The starting design is a 112-residue nanobody against a Rad51-like C-terminal domain-containing DNA recombination and repair protein from Chloroflexota, of which the target sequence may be one domain. All structures and binding effects described here are model predictions, not experimental findings.

Target: MDGSLQLSPRQLHLVLAPHRAQRQMMTVLTARLAVTGQVRLVDAGNCFDGYGLARQLRQQTSYWQAALERVSVARAFTCYQVETLLTESVSGFSPVLVLNLLDTFYDENVKLSERLRLLEVSLAELRRLCRAASVAVSASLPARGQPGELLEILAGAAGQVWSFEEPQPAEPLRLF

Starting nanobody: EVQLVESGGGLVQAGGSLRLSCVASGITSSNFFMAWYRQPPGNERDWVATIINGVIAYADSVKGRFTVSRDNAKNTLYLQMNSLEPEDTATYYCWDIKRKIWGQGTLVTVSS

Backbone model:
């Protein structure tokens, strides 16, 4: 797999992948960006991998502890919190990464119309941030029972979409 | 102008199969950010399936019975519908996610 996810200015990037693959790919991207600057993470899916991030950084720089400290993480547990965190994010050139953006939007206890509205607002804020920063989000396919419209709206707003399948286990000999 | 044209609908008995096509006229595209929706008589439009650069999601009600595929050379999106049930009776639409355009629809009627 080409691990070179290169972010372009002024557009939203989407990593569309199963949960494990997106965790791996977003961790690699975070490490690469943190080598040279501050990184702003929003973890919207309880998928931030601090151990994996440290491991990636050790492979890239002897100054890995300083790089790790350049990564700030805010966690969102609801789609309302996702919108709030993005609205409160100041414009600037430090990259913004949102992990598993749609996970809190797949909450059946919130009406679909409200989830769609919150996603549109969140995307508007991500576009605002794109004017100065590199911005990437990750997402999974809709879980069972979830509507496709949320993913479609996100994909429609992205300027670049990278789609990945779950990595195959290295050995088919593992039986569970 | 860019239009989406669905075809392949018709009358079929329960248990049967149909293949729907959605052809984009006027503009060719190598990227497929497309979806299938259906509107049962007297009801709202329901999501059926989405394809984004080869990654496909299906509604639970059709998973295992319907398959999305594409032919890039013909700029055509397909919906293979197997094991059809009367509840699948609907007008089927394709949706272009990036351009935000609907096709005009093709009617599928599944008789008992």
């Amino acid at each position: 797999m080409d691990g070179s996810l290169q972010l372009s200015p002024r557009q939203l990037h989407l990593v569309l992948a199963p949960h494990r693959a997106q965790r791996q790919m977003m961790t690699v991207l975070t490490a690469r960006l943190a080598v040279t600057g501050q990184v702003r993470l929003v973890d919207a899916g309880n998928c931030f991998d601090g151990y994996g991030l440290a491991r990636q950084l050790r492979q890239q720089t002897s100054y890995w502890q300083a790089a790790l400290e350049r990564v700030s993480v805010a966690r969102a547990f609801t789609c309302y919190q996702v919108e709030t965190l993005l609205t409160e994010s100041v414009s600037g050139f430090s990259p913004v990464l949102v992990l598993n953006l749609l996970d809190t939007f797949y909450d059946e206890n919130v009406k679909l119309s409200e989830r769609l509205r919150l996603l549109e607002v969140s995307l508007a804020e991500l576009r605002r941030l794109c004017r100065a920063a590199s911005v990437a989000v990750s997402a999974s396919l809709p879980a069972r029972g979830q509507p496709g419209e949320l993913l479609e709206i996100l994909a429609g707003a992205a300027g670049q979409v990278w789609s990945f399948e779950e990595p195959q286990p290295a050995e088919p000999l593992r039986l569970f | 102008e860019v239009q989406l044209v669905e075809s392949g609908g018709g009358l079929v008995q329960a248990g049967g199969s149909l293949r729907l096509s959605c052809v984009a006229s006027g503009i060719t595209s190598s990227n497929f950010f497309m979806a299938w929706y259906r509107q049962p008589p007297g009801n709202e439009r329901d999501w059926v399936a989405t394809i984004i650069n080869g990654v496909i999601a299906y509604a639970d009600s059709v998973k295992g019975r319907f398959t999305v595929s594409r032919d890039n050379a013909k700029n055509t999106l397909y919906l293979q519908m197997n094991s059809l049930e009367p509840e699948d009776t609907a007008t089927y639409y394709c949706w272009d996610i990036k351009r935000k355009i609907w096709g005009q629809g093709t009617l599928v009627t599944v008789s008992s």

Numbering is sequential along each chain rather than by an antibody scheme. Nanobody Y37, W47 and T50 hydrogen-bond to E152 on a target helix, while D60 holds the target loop at R144 and G145. F33 of CDR1 and I52, V55 and A57 of CDR2 cover a largely nonpolar target surface formed by L16, L141, P142, L151, A155 and V161. From CDR3, I97 and K98 meet the helix. Each round mutates the nanobody's parent sequence, the best design up to that point.

Round 1 tests F33L+A57L. F33 rests on target A155 and V161, and A57 on P142. Versus the parent sequence, the pair is predicted to bind much worse. L33 only grazes its partners. L57 adds L141, but W47 and D60 lose their hydrogen bonds to E152 and G145. Extra bulk at 57 may displace the framework, although the two mutations are not separated.

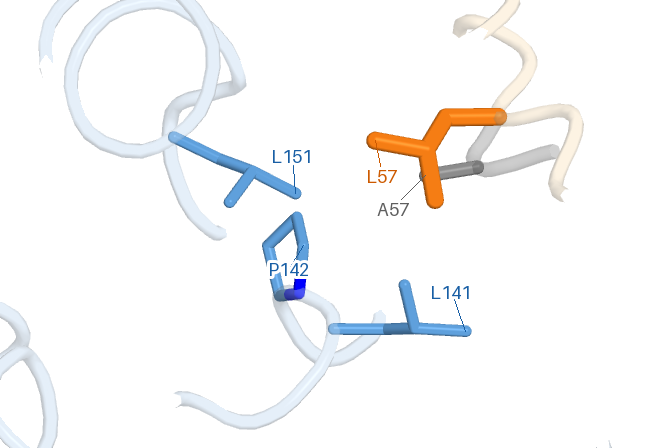
A57L beside target L141, P142 and L151, with the old side chain gray, the new one orange and the target blue. Each close-up shows one of several predicted models, with close polar atoms joined by dashes; a bond that most other predictions lack is treated as absent in the text.

Round 2 combines F33M+K98L, replacing the same aromatic ring and a lysine that hydrogen-bonds to the target backbone at A155, G156 and A158. Predicted affinity turns out essentially unchanged. M33 keeps A155, L98 forms none of the lysine's bonds, and V55 gains target F164 and E165. Those bonds either contribute little or are compensated for.

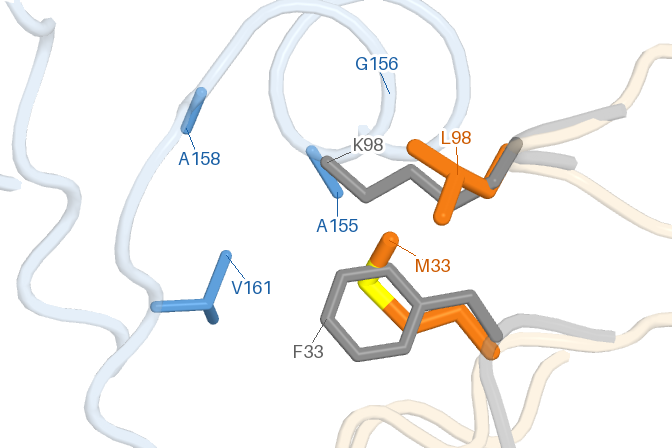
F33M+K98L with target A155, G156, A158 and V161.

Round 3 introduces I52F+W95N. I52 sits against target L16, L151 and A155, whereas W95 only brushes E152. According to the structural model, the pair sharply decreases binding. No reliable binding mode emerges. The ring may be too large for the space at 52, or losing W95 may unsettle the nanobody.

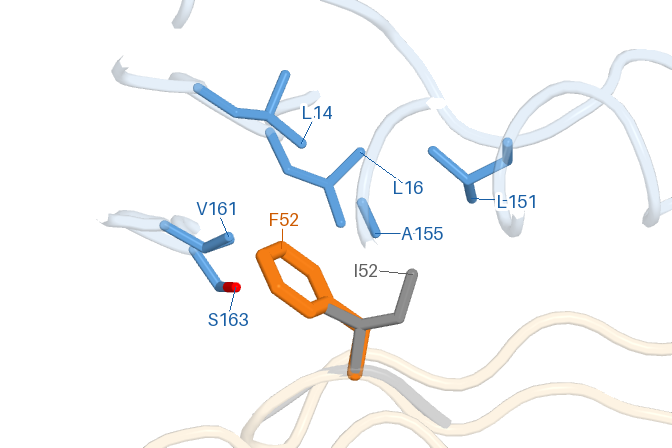
I52F overlaid on the parent's pose, near target L16, L151 and A155.

Round 4 pairs F33L+I97V, shrinking residues that touch target A155 and V161, and E152, respectively. In terms of predicted binding, this is neither a gain nor a loss. L33 keeps A155 and V97 keeps E152, but the nanobody shifts: N31 gains a hydrogen bond to the G159 backbone, while W47 and K98 each lose one. Leucine is tolerable at 33 here, which casts suspicion on A57L in round 1.

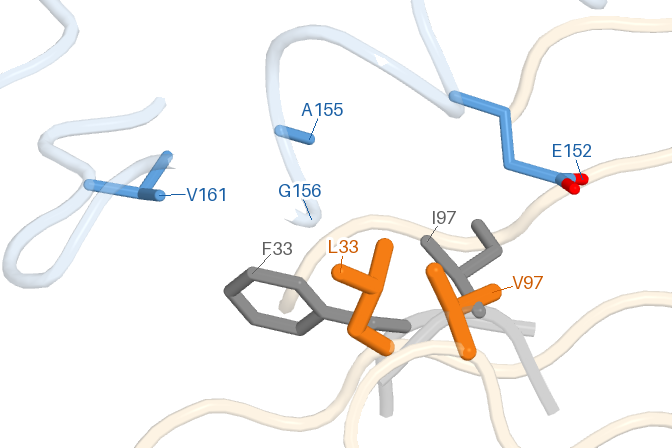
F33L+I97V with target E152, A155, G156 and V161.

Round 5 makes V55A+R99N. V55 contacts target L16, L141 and S163, and R99 has no persistent partner. The computed binding call is an improvement, and the variant becomes the parent sequence. A55 retains only L141, N99 also stays off the target, and K98 loses its bond to A155. The contacts do not explain the gain.

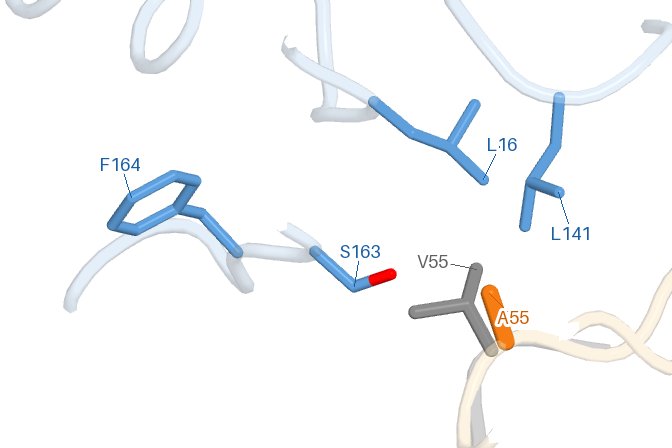
V55A with target L16, L141, S163 and F164.

Round 6 tries I52F+I56V, at the isoleucine facing target L16, L151 and A155 and at one that skims L141. When these enter the parent sequence, modelled binding declines steeply. Again the model cannot place the nanobody with confidence. I52F is common to this round and round 3, making an oversized ring the likelier cause.

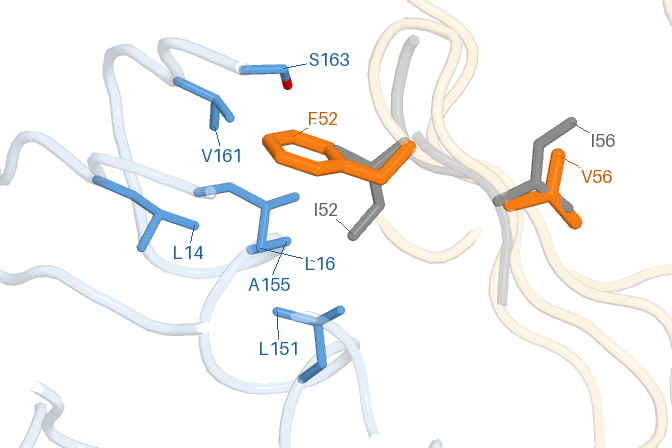
I52F+I56V overlaid on the parent's pose, near target L16, L151 and A155.

Round 7 examines N31Q+A55P. N31 makes no lasting target contact, and A55 touches only L141. The pair is predicted to bind better than the parent sequence and is carried forward. Q31 lightly reaches target G159, Q160 and V161, while P55 contacts L141, S163 and F176. Proline may stiffen the CDR2 turn while adding nonpolar surface, but the longer glutamine could also contribute.

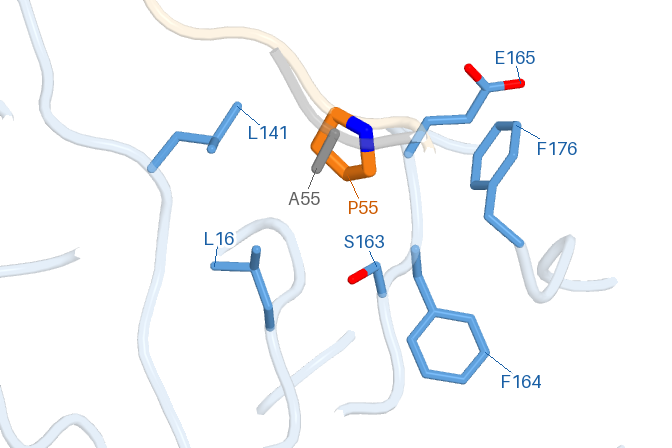
A55P with target L141, S163 and F176.

Round 8 tests A57M+I97L. A57 now lies against target L141 and P142, and I97 against E152. Computed affinity turns out far lower. M57 extends to G148 and L151, L97 keeps E152, and K98 regains its bond to A155. The added contacts do not account for the loss, though rounds 1 and 8 together suggest little room at 57.

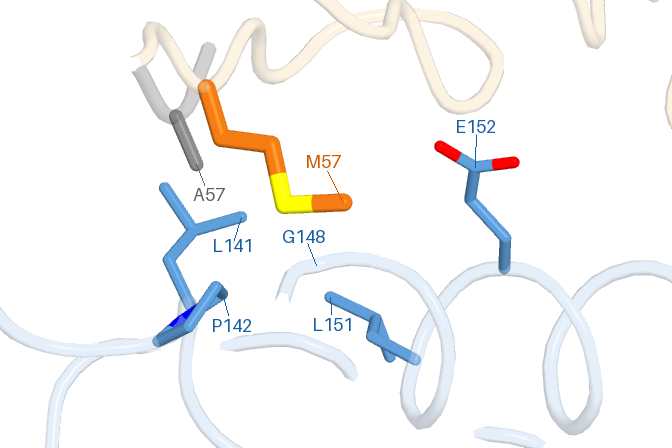
A57M with target L141, P142, G148 and L151.

Round 9 applies F33S+P55A, removing the ring on target A155 and V161 and the proline on L141, S163 and F176. The model predicts a large decrease in binding. S33 loses steady contact with the target, and A55 touches L16 and L141. Serine is probably too short and polar to cover its patch, although undoing the proline may share the cost.

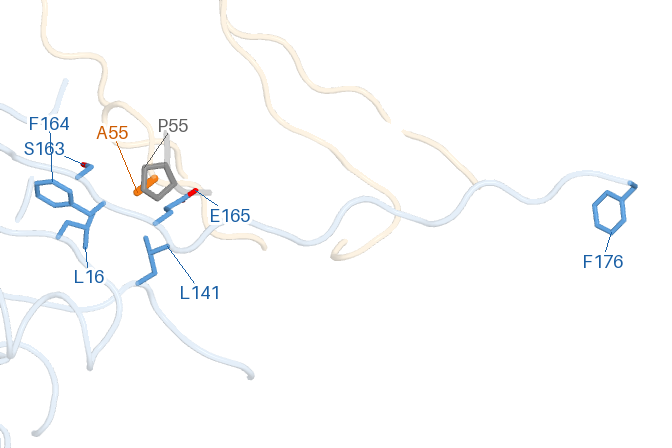
P55A with target L16, L141, S163 and F176.

Round 10 changes one residue, F33M, opposite target A155 and V161. In terms of predicted binding, it is an improvement, and it joins the parent sequence. M33 keeps both partners, Q31 settles against V161, and N53 gains a hydrogen bond to S163, while K98 leaves G156. Flexible methionine may cover the patch while letting its neighbors approach the target strand. K98L or the different parent could have masked this benefit in round 2.

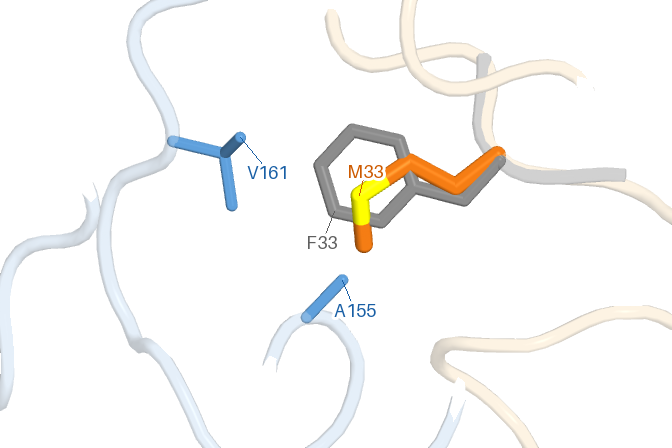
F33M with target A155 and V161.

Round 11 makes I52T. Besides contacting target L16, L151 and A155, I52 now hydrogen-bonds to S163 through its backbone. The modelled binding call is greatly weakened, and no dependable placement is found. Threonine keeps the branched shape but is smaller and polar, so it likely leaves this hydrophobic site underfilled.

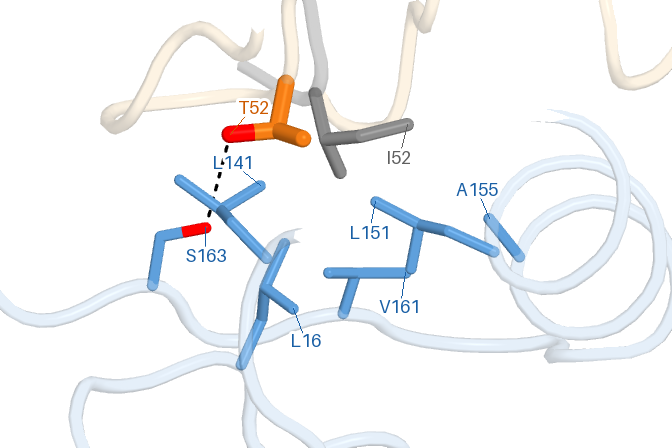
I52T with target L16, L151, A155 and S163.

Round 12 introduces Q31V+P55G. Q31 touches target V161 and hydrogen-bonds to its backbone, while P55 meets L141, S163 and F176. With these mutations, predicted binding declines. V31 keeps the contact without the bond, G55 only skims L141 and E165, and M33 loses V161. Both the missing amide and a looser turn are plausible causes.

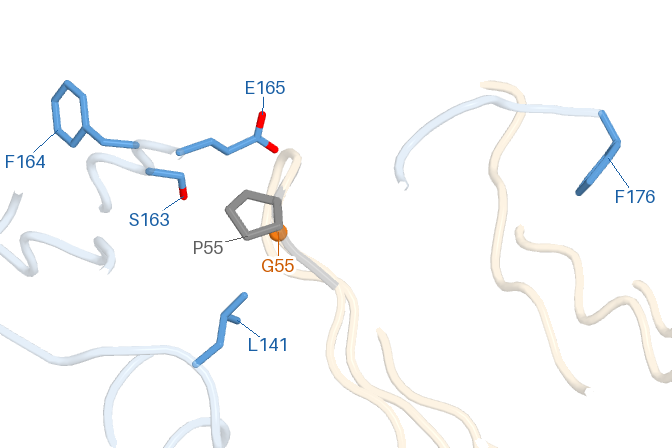
P55G with target L141, S163, E165 and F176.

Round 13 combines I52L+N53K. I52 occupies its hydrophobic site, and N53 hydrogen-bonds to target S163 and touches F176. Versus the parent sequence, the pair is expected to bind much worse. L52 keeps L151 and A155 but loses L16, both positions lose their bonds to S163, and Q31 and M33 release V161. Altered branching at 52 or the long, charged lysine may disturb the fit along the strand.

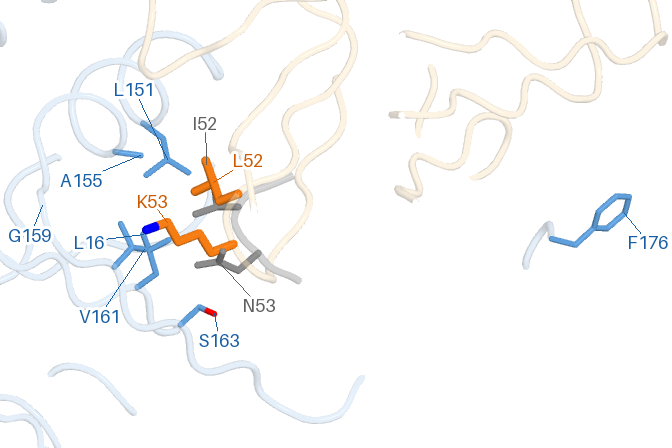
I52L+N53K with target L16, L151, A155, V161 and S163.

Round 14 tests M33V+N53L, replacing the methionine on target A155 and V161 and the asparagine bonded to S163. Predicted affinity turns out much lower. V33 scarcely reaches A155, and L53 contacts V161 and S163 without a hydrogen bond. Q31 also loses V161, and P55 loses F176. Valine appears too short, and leucine lacks the polar group for S163, so either could be responsible.

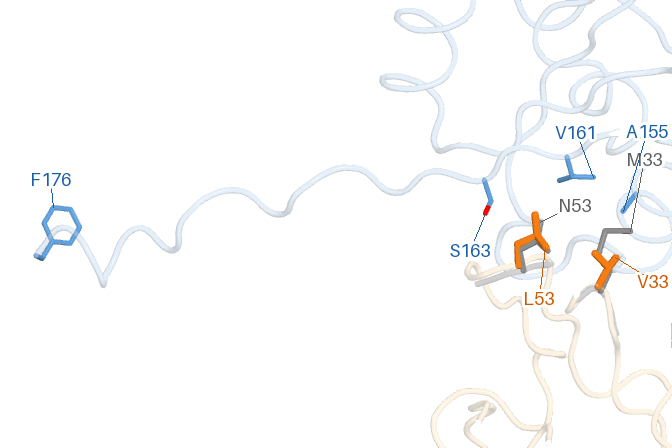
M33V+N53L with target A155, V161, S163 and F176.

Round 15 introduces T50K+K98T. T50 hydrogen-bonds to target E152, and K98 to the A158 backbone. According to the model, binding decreases sharply, and the complex has no trustworthy arrangement. Lysine could in principle pair with E152, but may not fit where Y37 and W47 already surround it. The tolerance of K98L in round 2 points toward T50K without isolating it.

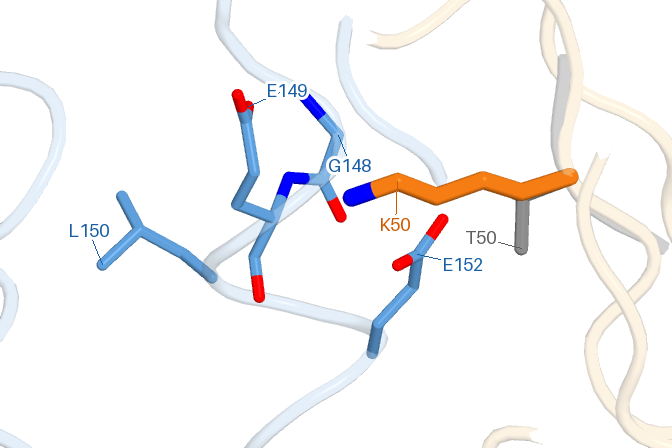
T50K overlaid on the parent's pose, near target G148, E149 and E152.

The best design is that of round 10, carrying N31Q+F33M+V55P+R99N relative to the start. Its interface is modelled with confidence, and it is predicted to bind far better than the starting nanobody.

Final nanobody: EVQLVESGGGLVQAGGSLRLSCVASGITSSQFMMAWYRQPPGNERDWVATIINGPIAYADSVKGRFTVSRDNAKNTLYLQMNSLEPEDTATYYCWDIKNKIWGQGTLVTVSS

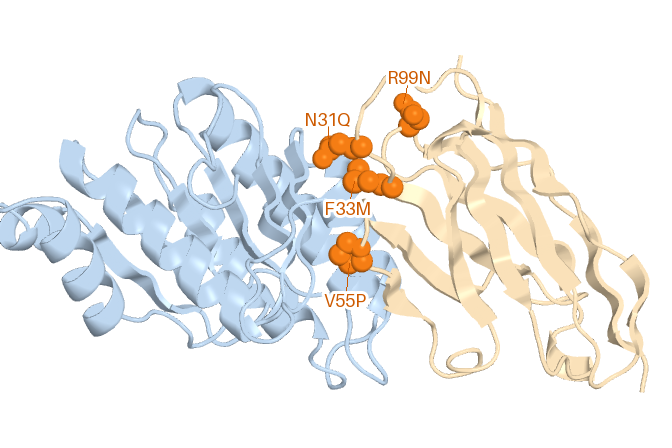
The final complex, with the target pale blue, the nanobody pale orange and side chains that differ from the start as orange spheres.

For this target, the predictions favor a close fit over added bulk. Nanobody Y37, W47 and T50 supply hydrogen bonds to target E152, and D60 secures the neighboring loop. Position 52 favors isoleucine against target L16, L151 and A155, since every variant with phenylalanine, threonine or leucine there fares far worse. Position 33 favors a long hydrophobic side chain over A155 and V161, with methionine ahead of phenylalanine.

Mostly paired mutations give more tentative support to amides at 31 and 53 for the target's V161 backbone and S163, proline at 55 against L141 and F176, and a small alanine at 57 beside P142. I97 and K98 appear more tolerant of change. The predictions argue against short side chains at 33, lysine at 50, lysine or leucine at 53, glycine at 55 and bulk at 57, even where a larger residue adds contacts.